# Reading a nanobody interface, mutation by mutation

The target is a DUF3232 domain-containing protein from Gemmiger.

Target sequence: MTNIEKIKQLAGAVDTDLQEEVESVIINAGKYVAAVTTMECAALNLQNRKGEDYRSEVSRTDTARSRVHNAFIDSVNFANKLADSFGTEKIYTGGPERRDYGDFAFAIVKEIYDNRQ

Starting nanobody, numbered sequentially along the chain: QVQLVESGGGSVQAGGSLRLSCAASGNTSKIYAMGWFRQGPGKEREGVASIILFISSAYYTDSVKGRFTISQDNAKNTIYLQMNSLKPEDTAMYFCAGKEFTPGNILAVESYAYWGRGTQVTVSS

Predicted complex (target, then binder):
Amino acid sequence: MTNIEKIKQLAGAVDTDLQEEVESVIINAGKYVAAVTTMECAALNLQNRKGEDYRSEVSRTDTARSRVHNAFIDSVNFANKLADSFGTEKIYTGGPERRDYGDFAFAIVKEIYDNRQ
Amino acid sequence: QVQLVESGGGSVQAGGSLRLSCAASGNTSKIYAMGWFRQGPGKEREGVASIILFISSAYYTDSVKGRFTISQDNAKNTIYLQMNSLKPEDTAMYFCAGKEFTPGNILAVESYAYWGRGTQVTVSS
Repeated sequence: MTNIEKIKQLAGAVDTDLQEEVESVIINAGKYVAAVTTMECAALNLQNRKGEDYRSEVSRTDTARSRVHNAFIDSVNFANKLADSFGTEKIYTGGPERRDYGDFAFAIVKEIYDNRQ
Repeated sequence: QVQLVESGGGSVQAGGSLRLSCAASGNTSKIYAMGWFRQGPGKEREGVASIILFISSAYYTDSVKGRFTISQDNAKNTIYLQMNSLKPEDTAMYFCAGKEFTPGNILAVESYAYWGRGTQVTVSS
């Protein structure tokens, strides 16, 4: 099963009031990827120019990226606890580091675009 | 096979506006982002503006921020570049490009796999 299929399987297995919590994993993966892109563009602009305003932009966008990263990690870990409680396959079994969760977010987003109709 | 077709180029006096369009066709389901790039006389091709499809997050090189706006119409597989307050240094061939979900900065030329033939924009003093 793909990552999105595992997430949807869990969403179908949990109580109705928990379905949005499970599906938020996909939304948060998209937000994380967008936040990384925003930070990377800010960094490229700083590389091309000098100025305090661009350094503040890099710092601000990196802080925003970190917050979305935490939200994604929290949603994945909560979904895994629900999978245990409802007897489905865990949605994430990768490494424990923040970078590993980041790679998982990117994999989810890649599946969205690979399967877009 | 992805086909990108630009339109809307032309000549305008400094301070004027132009709106570029780029229609995508063919196997567009893998396109993660689309962007506008430009190449002036004797210069290398450079990123101008890019947008992540679906998420609608827009990104700009500093020299065009506040003057140019990228937007999309997902129903038509089309992106636009609204170019306001044009300057002579904006004179260039403008290219539409498409990026798959691959590594690389969304404003970097080397990150893009699909390219249109370009449309000329000329800004006179």

All structures and outcomes here are computed, so treat them as plausible predictions that no experiment has checked.

## 1. I55P+F101E+L107E

The binder's I55 (CDR2) rests on target G30. In CDR3, F101 lies against target V33, F106, V109 and K110, and L107 against C41. Would I55P+F101E+L107E mature affinity?

No, predicted affinity erodes sharply, and the starting design remains the parent sequence, our best so far. No reliable complex emerges. Two charges on largely nonpolar surfaces could be responsible, as could a proline constraining CDR2.

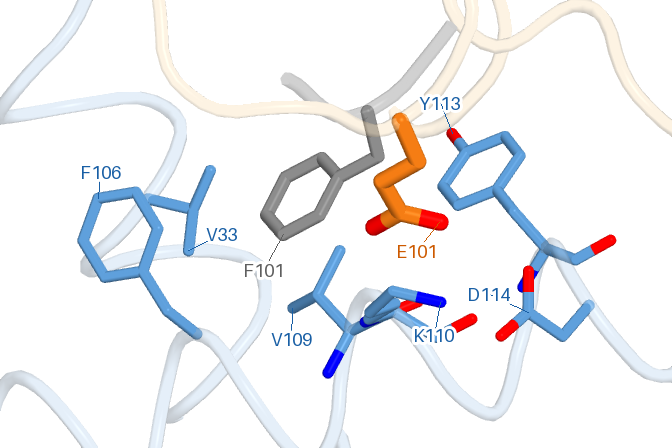
F101E overlaid on the earlier pose near target V33, F106, V109 and K110, with the old side chain gray, the new one orange and target residues blue. Here and below, any dashes link polar atoms that lie close in one sampled model; only those that persist from model to model count as bonds in the text.

## 2. I106G

The binder's I106, in CDR3, sits against target T37. How does I106G alter the interaction?

The modelled interaction is greatly diminished, with no dependable placement of the binder. Glycine probably leaves a gap over T37 and loosens the loop.

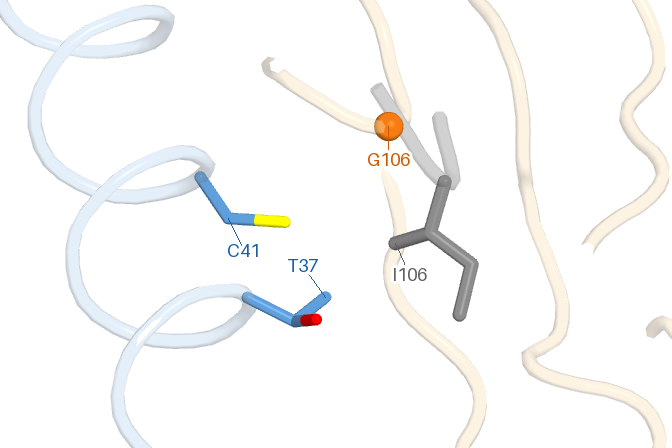
I106G beside target T37 and C41.

## 3. Y32V+L53M+I106L

Binder Y32 (CDR1) leans on target Y113, L53 (CDR2) shares a backbone hydrogen bond with that tyrosine, and I106 covers target T37. Is Y32V+L53M+I106L tighter, looser or the same?

Far looser, by prediction, and the docking becomes uncertain. Losing the ring at 32 is a plausible cause, but the three mutations cannot be separated.

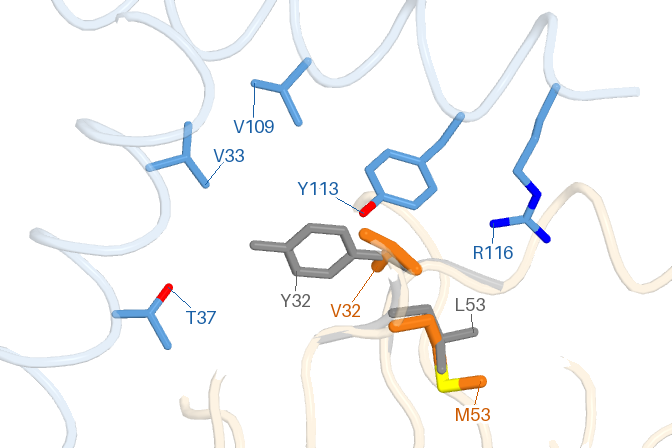
Y32V and L53M overlaid on the earlier pose near target Y113 and R116.

## 4. F101I

The binder's F101 spans target V33, F106, V109 and K110. What does F101I do to engagement?

Probably much weaker engagement, with no convincing bound structure. Isoleucine is also hydrophobic, so this patch seems to need the reach or flat face of a ring.

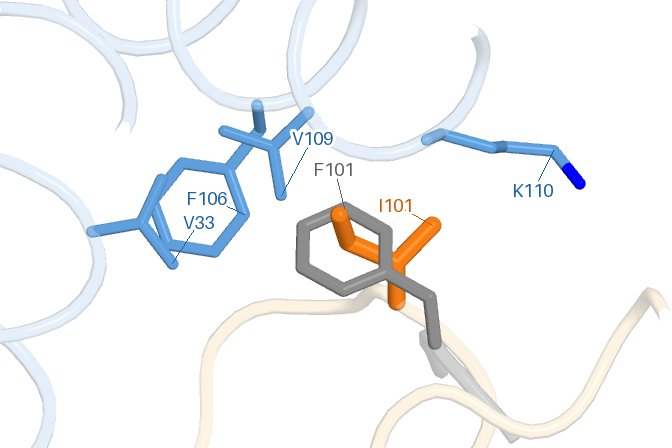
F101I with target V33, F106, V109 and K110.

## 5. F54V

In CDR2, binder F54 touches target Y113 and R116. Is F54V good or bad for binding?

Very good, the model predicts, and this variant becomes the parent sequence. Valine keeps both contacts and adds target I112. A compact side chain may let the loop settle closer to the helix.

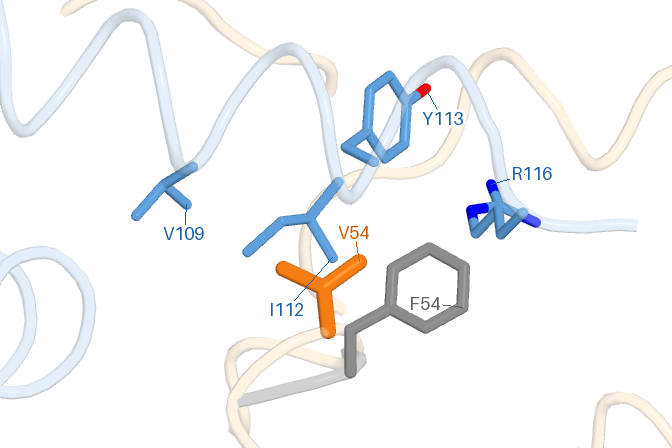
F54V near target I112, Y113 and R116, with the old binder overlaid on the new pose.

## 6. V54F+S57A+S111N

Binder V54 meets target I112, Y113 and R116, S57 (CDR2) grazes target A34, and S111 (CDR3) has no lasting contact. Would V54F+S57A+S111N count as affinity maturation?

No, computed affinity falls steeply, so V54 stays. Phenylalanine reaches only I112, while A57 and N111 engage as little as the serines did. Binder S29 gains target Q117, but I31 loses its backbone bond to target R116, and I55 slips off V33. Given the previous variant, the restored ring is the likeliest cause.

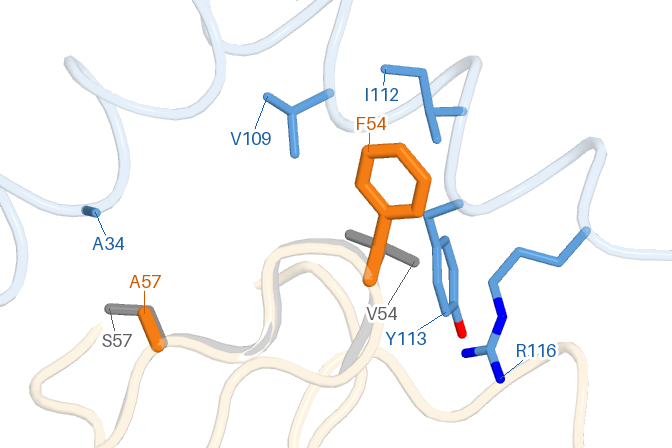
V54F and S57A with target A34, I112, Y113 and R116.

## 7. I55K+Y59E+L107Y

Binder I55 now covers target G30, V33 and A34, and L107 meets C41. Binder Y59 (CDR2) hydrogen-bonds to the backbone of target A34 and lies across T37, T38 and C41. What happens to the interaction with I55K+Y59E+L107Y?

It is predicted to be severely diminished, leaving no trustworthy pose. This uncharged stretch of helix may tolerate charges poorly, though the bulkier residue at 107 could also interfere.

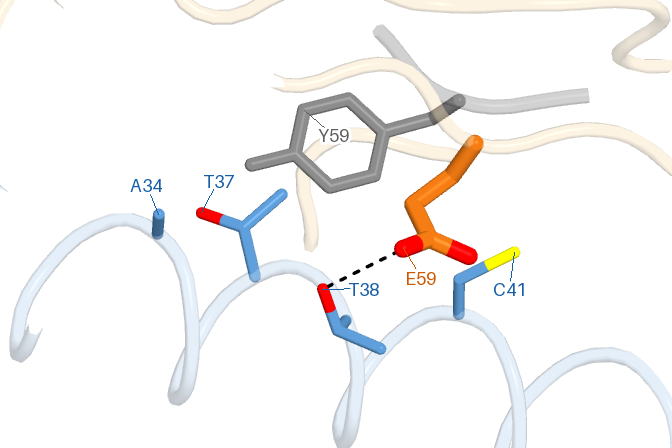
Y59E against target A34, T37, T38 and C41.

## 8. I31F+Y32D+Y59N

In CDR1, binder I31 makes backbone hydrogen bonds with target Y113 and R116, and Y32 rests on Y113. Binder Y59 covers the target helix from A34 to C41. What is the verdict on I31F+Y32D+Y59N?

Much looser in the model, which cannot settle on a complex. Trading two tyrosines for short polar residues probably removes too much packing surface.

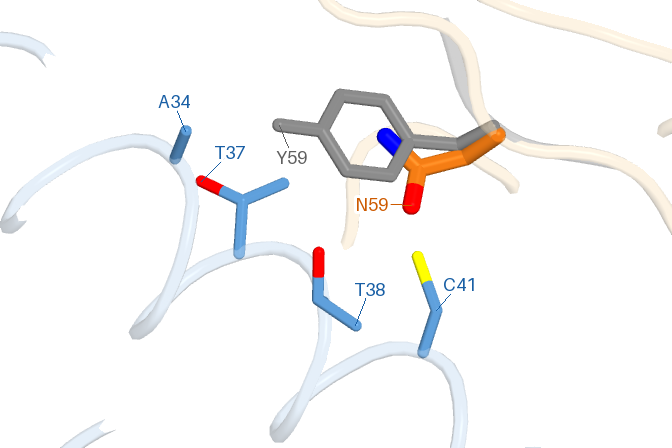
Y59N overlaid on the earlier pose near target A34, T37, T38 and C41.

## 9. S29H+I31F+I106N

Binder S29 and I31, both in CDR1, form backbone hydrogen bonds with target Y113 and R116, while I106 touches T37. What follows for engagement from S29H+I31F+I106N?

Probably stronger engagement, and all three mutations enter the parent sequence. H29 has no persistent contact, F31 only brushes Y113, and N106 still lies on T37. These contacts do not explain the gain, and no single mutation can take the credit.

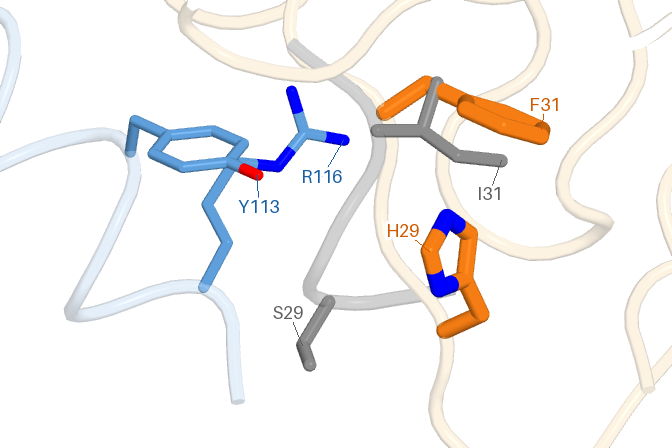
S29H and I31F near target Y113 and R116.

## 10. F31T+F101D+L107M

Binder F31 skims target Y113, F101 now lies on V109, K110 and Y113, and L107 touches C41. Does F31T+F101D+L107M help or harm binding?

The predicted harm is large, and no credible complex forms. Since even isoleucine could not replace F101, a short, charged aspartate there is a strong suspect.

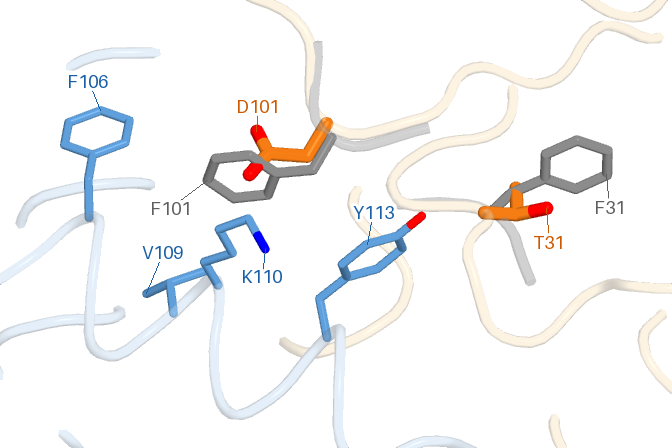
F101D and F31T overlaid on the earlier pose near target V109, K110 and Y113.

## 11. F31D

Binder F31 makes only glancing contact with target Y113. Is F31D an affinity-maturing change?

No, expected affinity drops a long way. Yet D31 gains a backbone hydrogen bond with target R116, and binder P103 and N105 gain packing on target F106 and E40, respectively. The contacts leave the loss unexplained, though a hydrophobic residue at 31 may help shape CDR1.

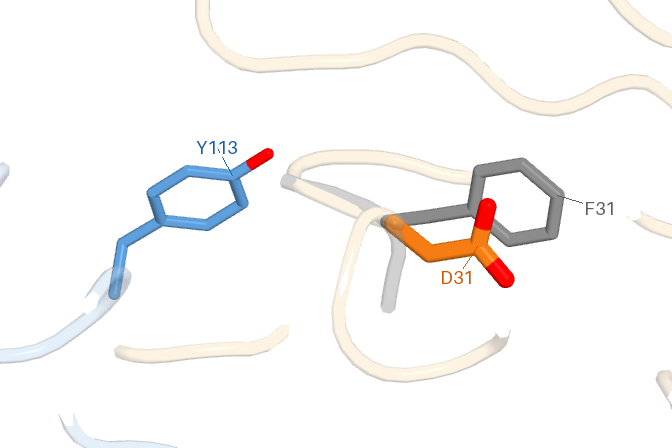
F31D beside target Y113.

## 12. V54L

Binder V54 nestles against target I112, Y113 and R116. How does V54L change the interaction?

The computed interaction is heavily diminished, and the binder's position becomes doubtful. Leucine adds just one carbon but branches farther from the backbone. Like phenylalanine, it may be too long for this site.

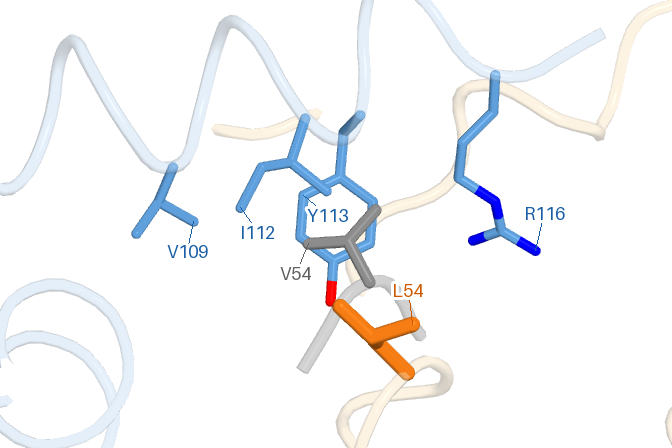
V54L with target I112, Y113 and R116.

## 13. L53T+S57K+Y59V

In CDR2, L53 and S57 lightly touch target R116 and A34, respectively, and Y59 covers T37, T38 and C41. Does L53T+S57K+Y59V bind more tightly, more loosely or the same?

Far more loosely, by prediction. T53 hydrogen-bonds to R116, and K57 lies on A34 and hydrogen-bonds to T38. V59 keeps T37 and C41 but loses T38. Binder F101 also picks up target F106, and N105 packs against E40. The new bonds may not repay the loss of tyrosine's broad face.

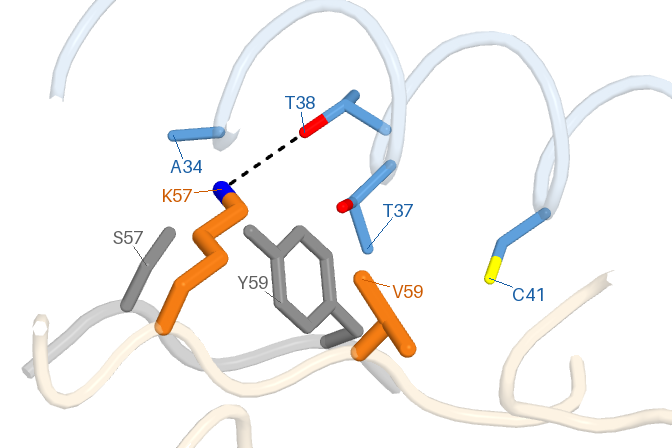
Y59V and S57K with target A34, T37, T38 and C41.

## 14. Y32N+V54L+Y59M

Binder Y32 contacts target Y113, V54 meets I112, Y113 and R116, and Y59 spans T37, T38 and C41. What engagement should we expect from Y32N+V54L+Y59M?

Probably far weaker engagement, without a well-defined complex. V54L did this on its own, so we learn little about the two tyrosines.

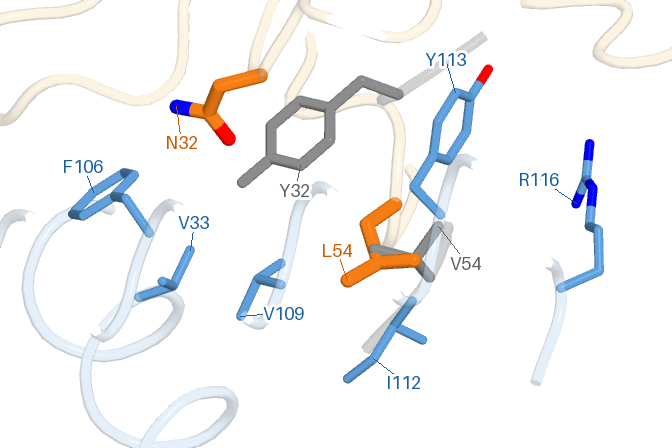
V54L and Y32N near target I112, Y113 and R116.

## 15. I52N

Binder I52, in CDR2, presses on target T37. Is I52N good or bad for binding?

Bad, the model suggests, though less drastically than the other losses. N52 holds no stable contact, and binder V54 leaves target R116, while Y32 and I55 pick up target V109. Without its nonpolar support on T37, the loop seems to shift.

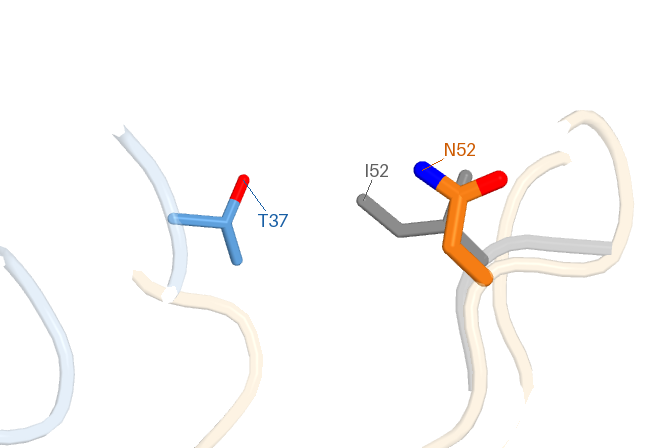
I52N beside target T37.

## 16. Y32R

The ring of binder Y32 lies against target Y113. Would Y32R mature affinity?

No, predicted affinity erodes badly, and no reliable pose remains. A flexible, charged arginine is probably a poor substitute for one aromatic ring packed against another.

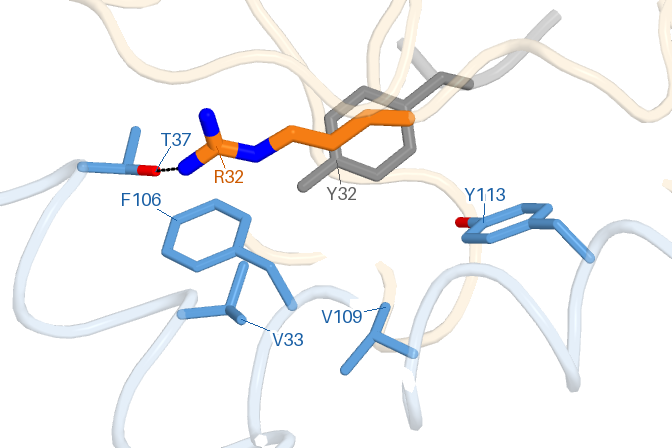
Y32R among target V33, T37, F106, V109 and Y113.

## What this target wants

The best design carries F54V and S29H+I31F+I106N. It has a confidently modelled interface and is predicted to bind far better than the starting nanobody.

Final sequence: QVQLVESGGGSVQAGGSLRLSCAASGNTHKFYAMGWFRQGPGKEREGVASIILVISSAYYTDSVKGRFTISQDNAKNTIYLQMNSLKPEDTAMYFCAGKEFTPGNNLAVESYAYWGRGTQVTVSS

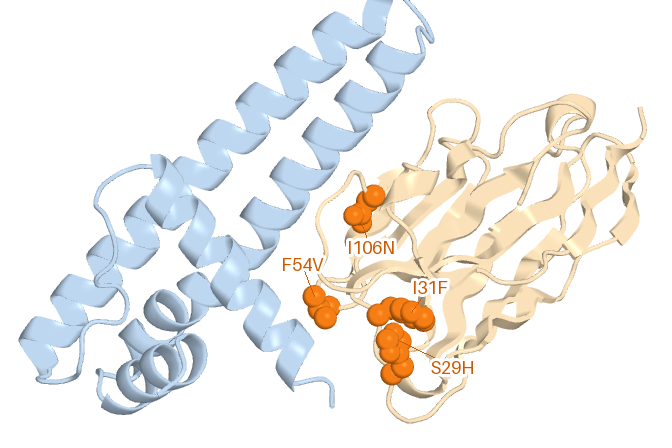
The final complex, with the target pale blue, the binder pale orange and side chains that differ from the start as orange spheres.

Around target V109 to R116, the predictions favor aromatic rings at binder positions 32 and 101 and a compact valine at 54, all touching target Y113. Binder K30 adds a backbone hydrogen bond with Y113 and packs against R116 and Q117. Binder position 31 seems to prefer a hydrophobic residue despite little direct contact.

Along target G30 to C41, the predictions favor isoleucine at binder position 52 and a side chain at 106, where asparagine can serve as well as isoleucine in covering T37. Binder I55, Y59 and L107 supply further packing and look worth keeping, although they were only changed alongside other mutations. Binder D62 and N105 hydrogen-bond to target N45 and the backbone of E40, respectively, and were never varied.

The modelled results argue against replacing the rings at binder positions 32 and 101, enlarging 54, or putting glycine at 106, aspartate at 31 or charges on the nonpolar contacts. An added hydrogen bond is no assurance of better predicted binding, and a close fit appears to matter more.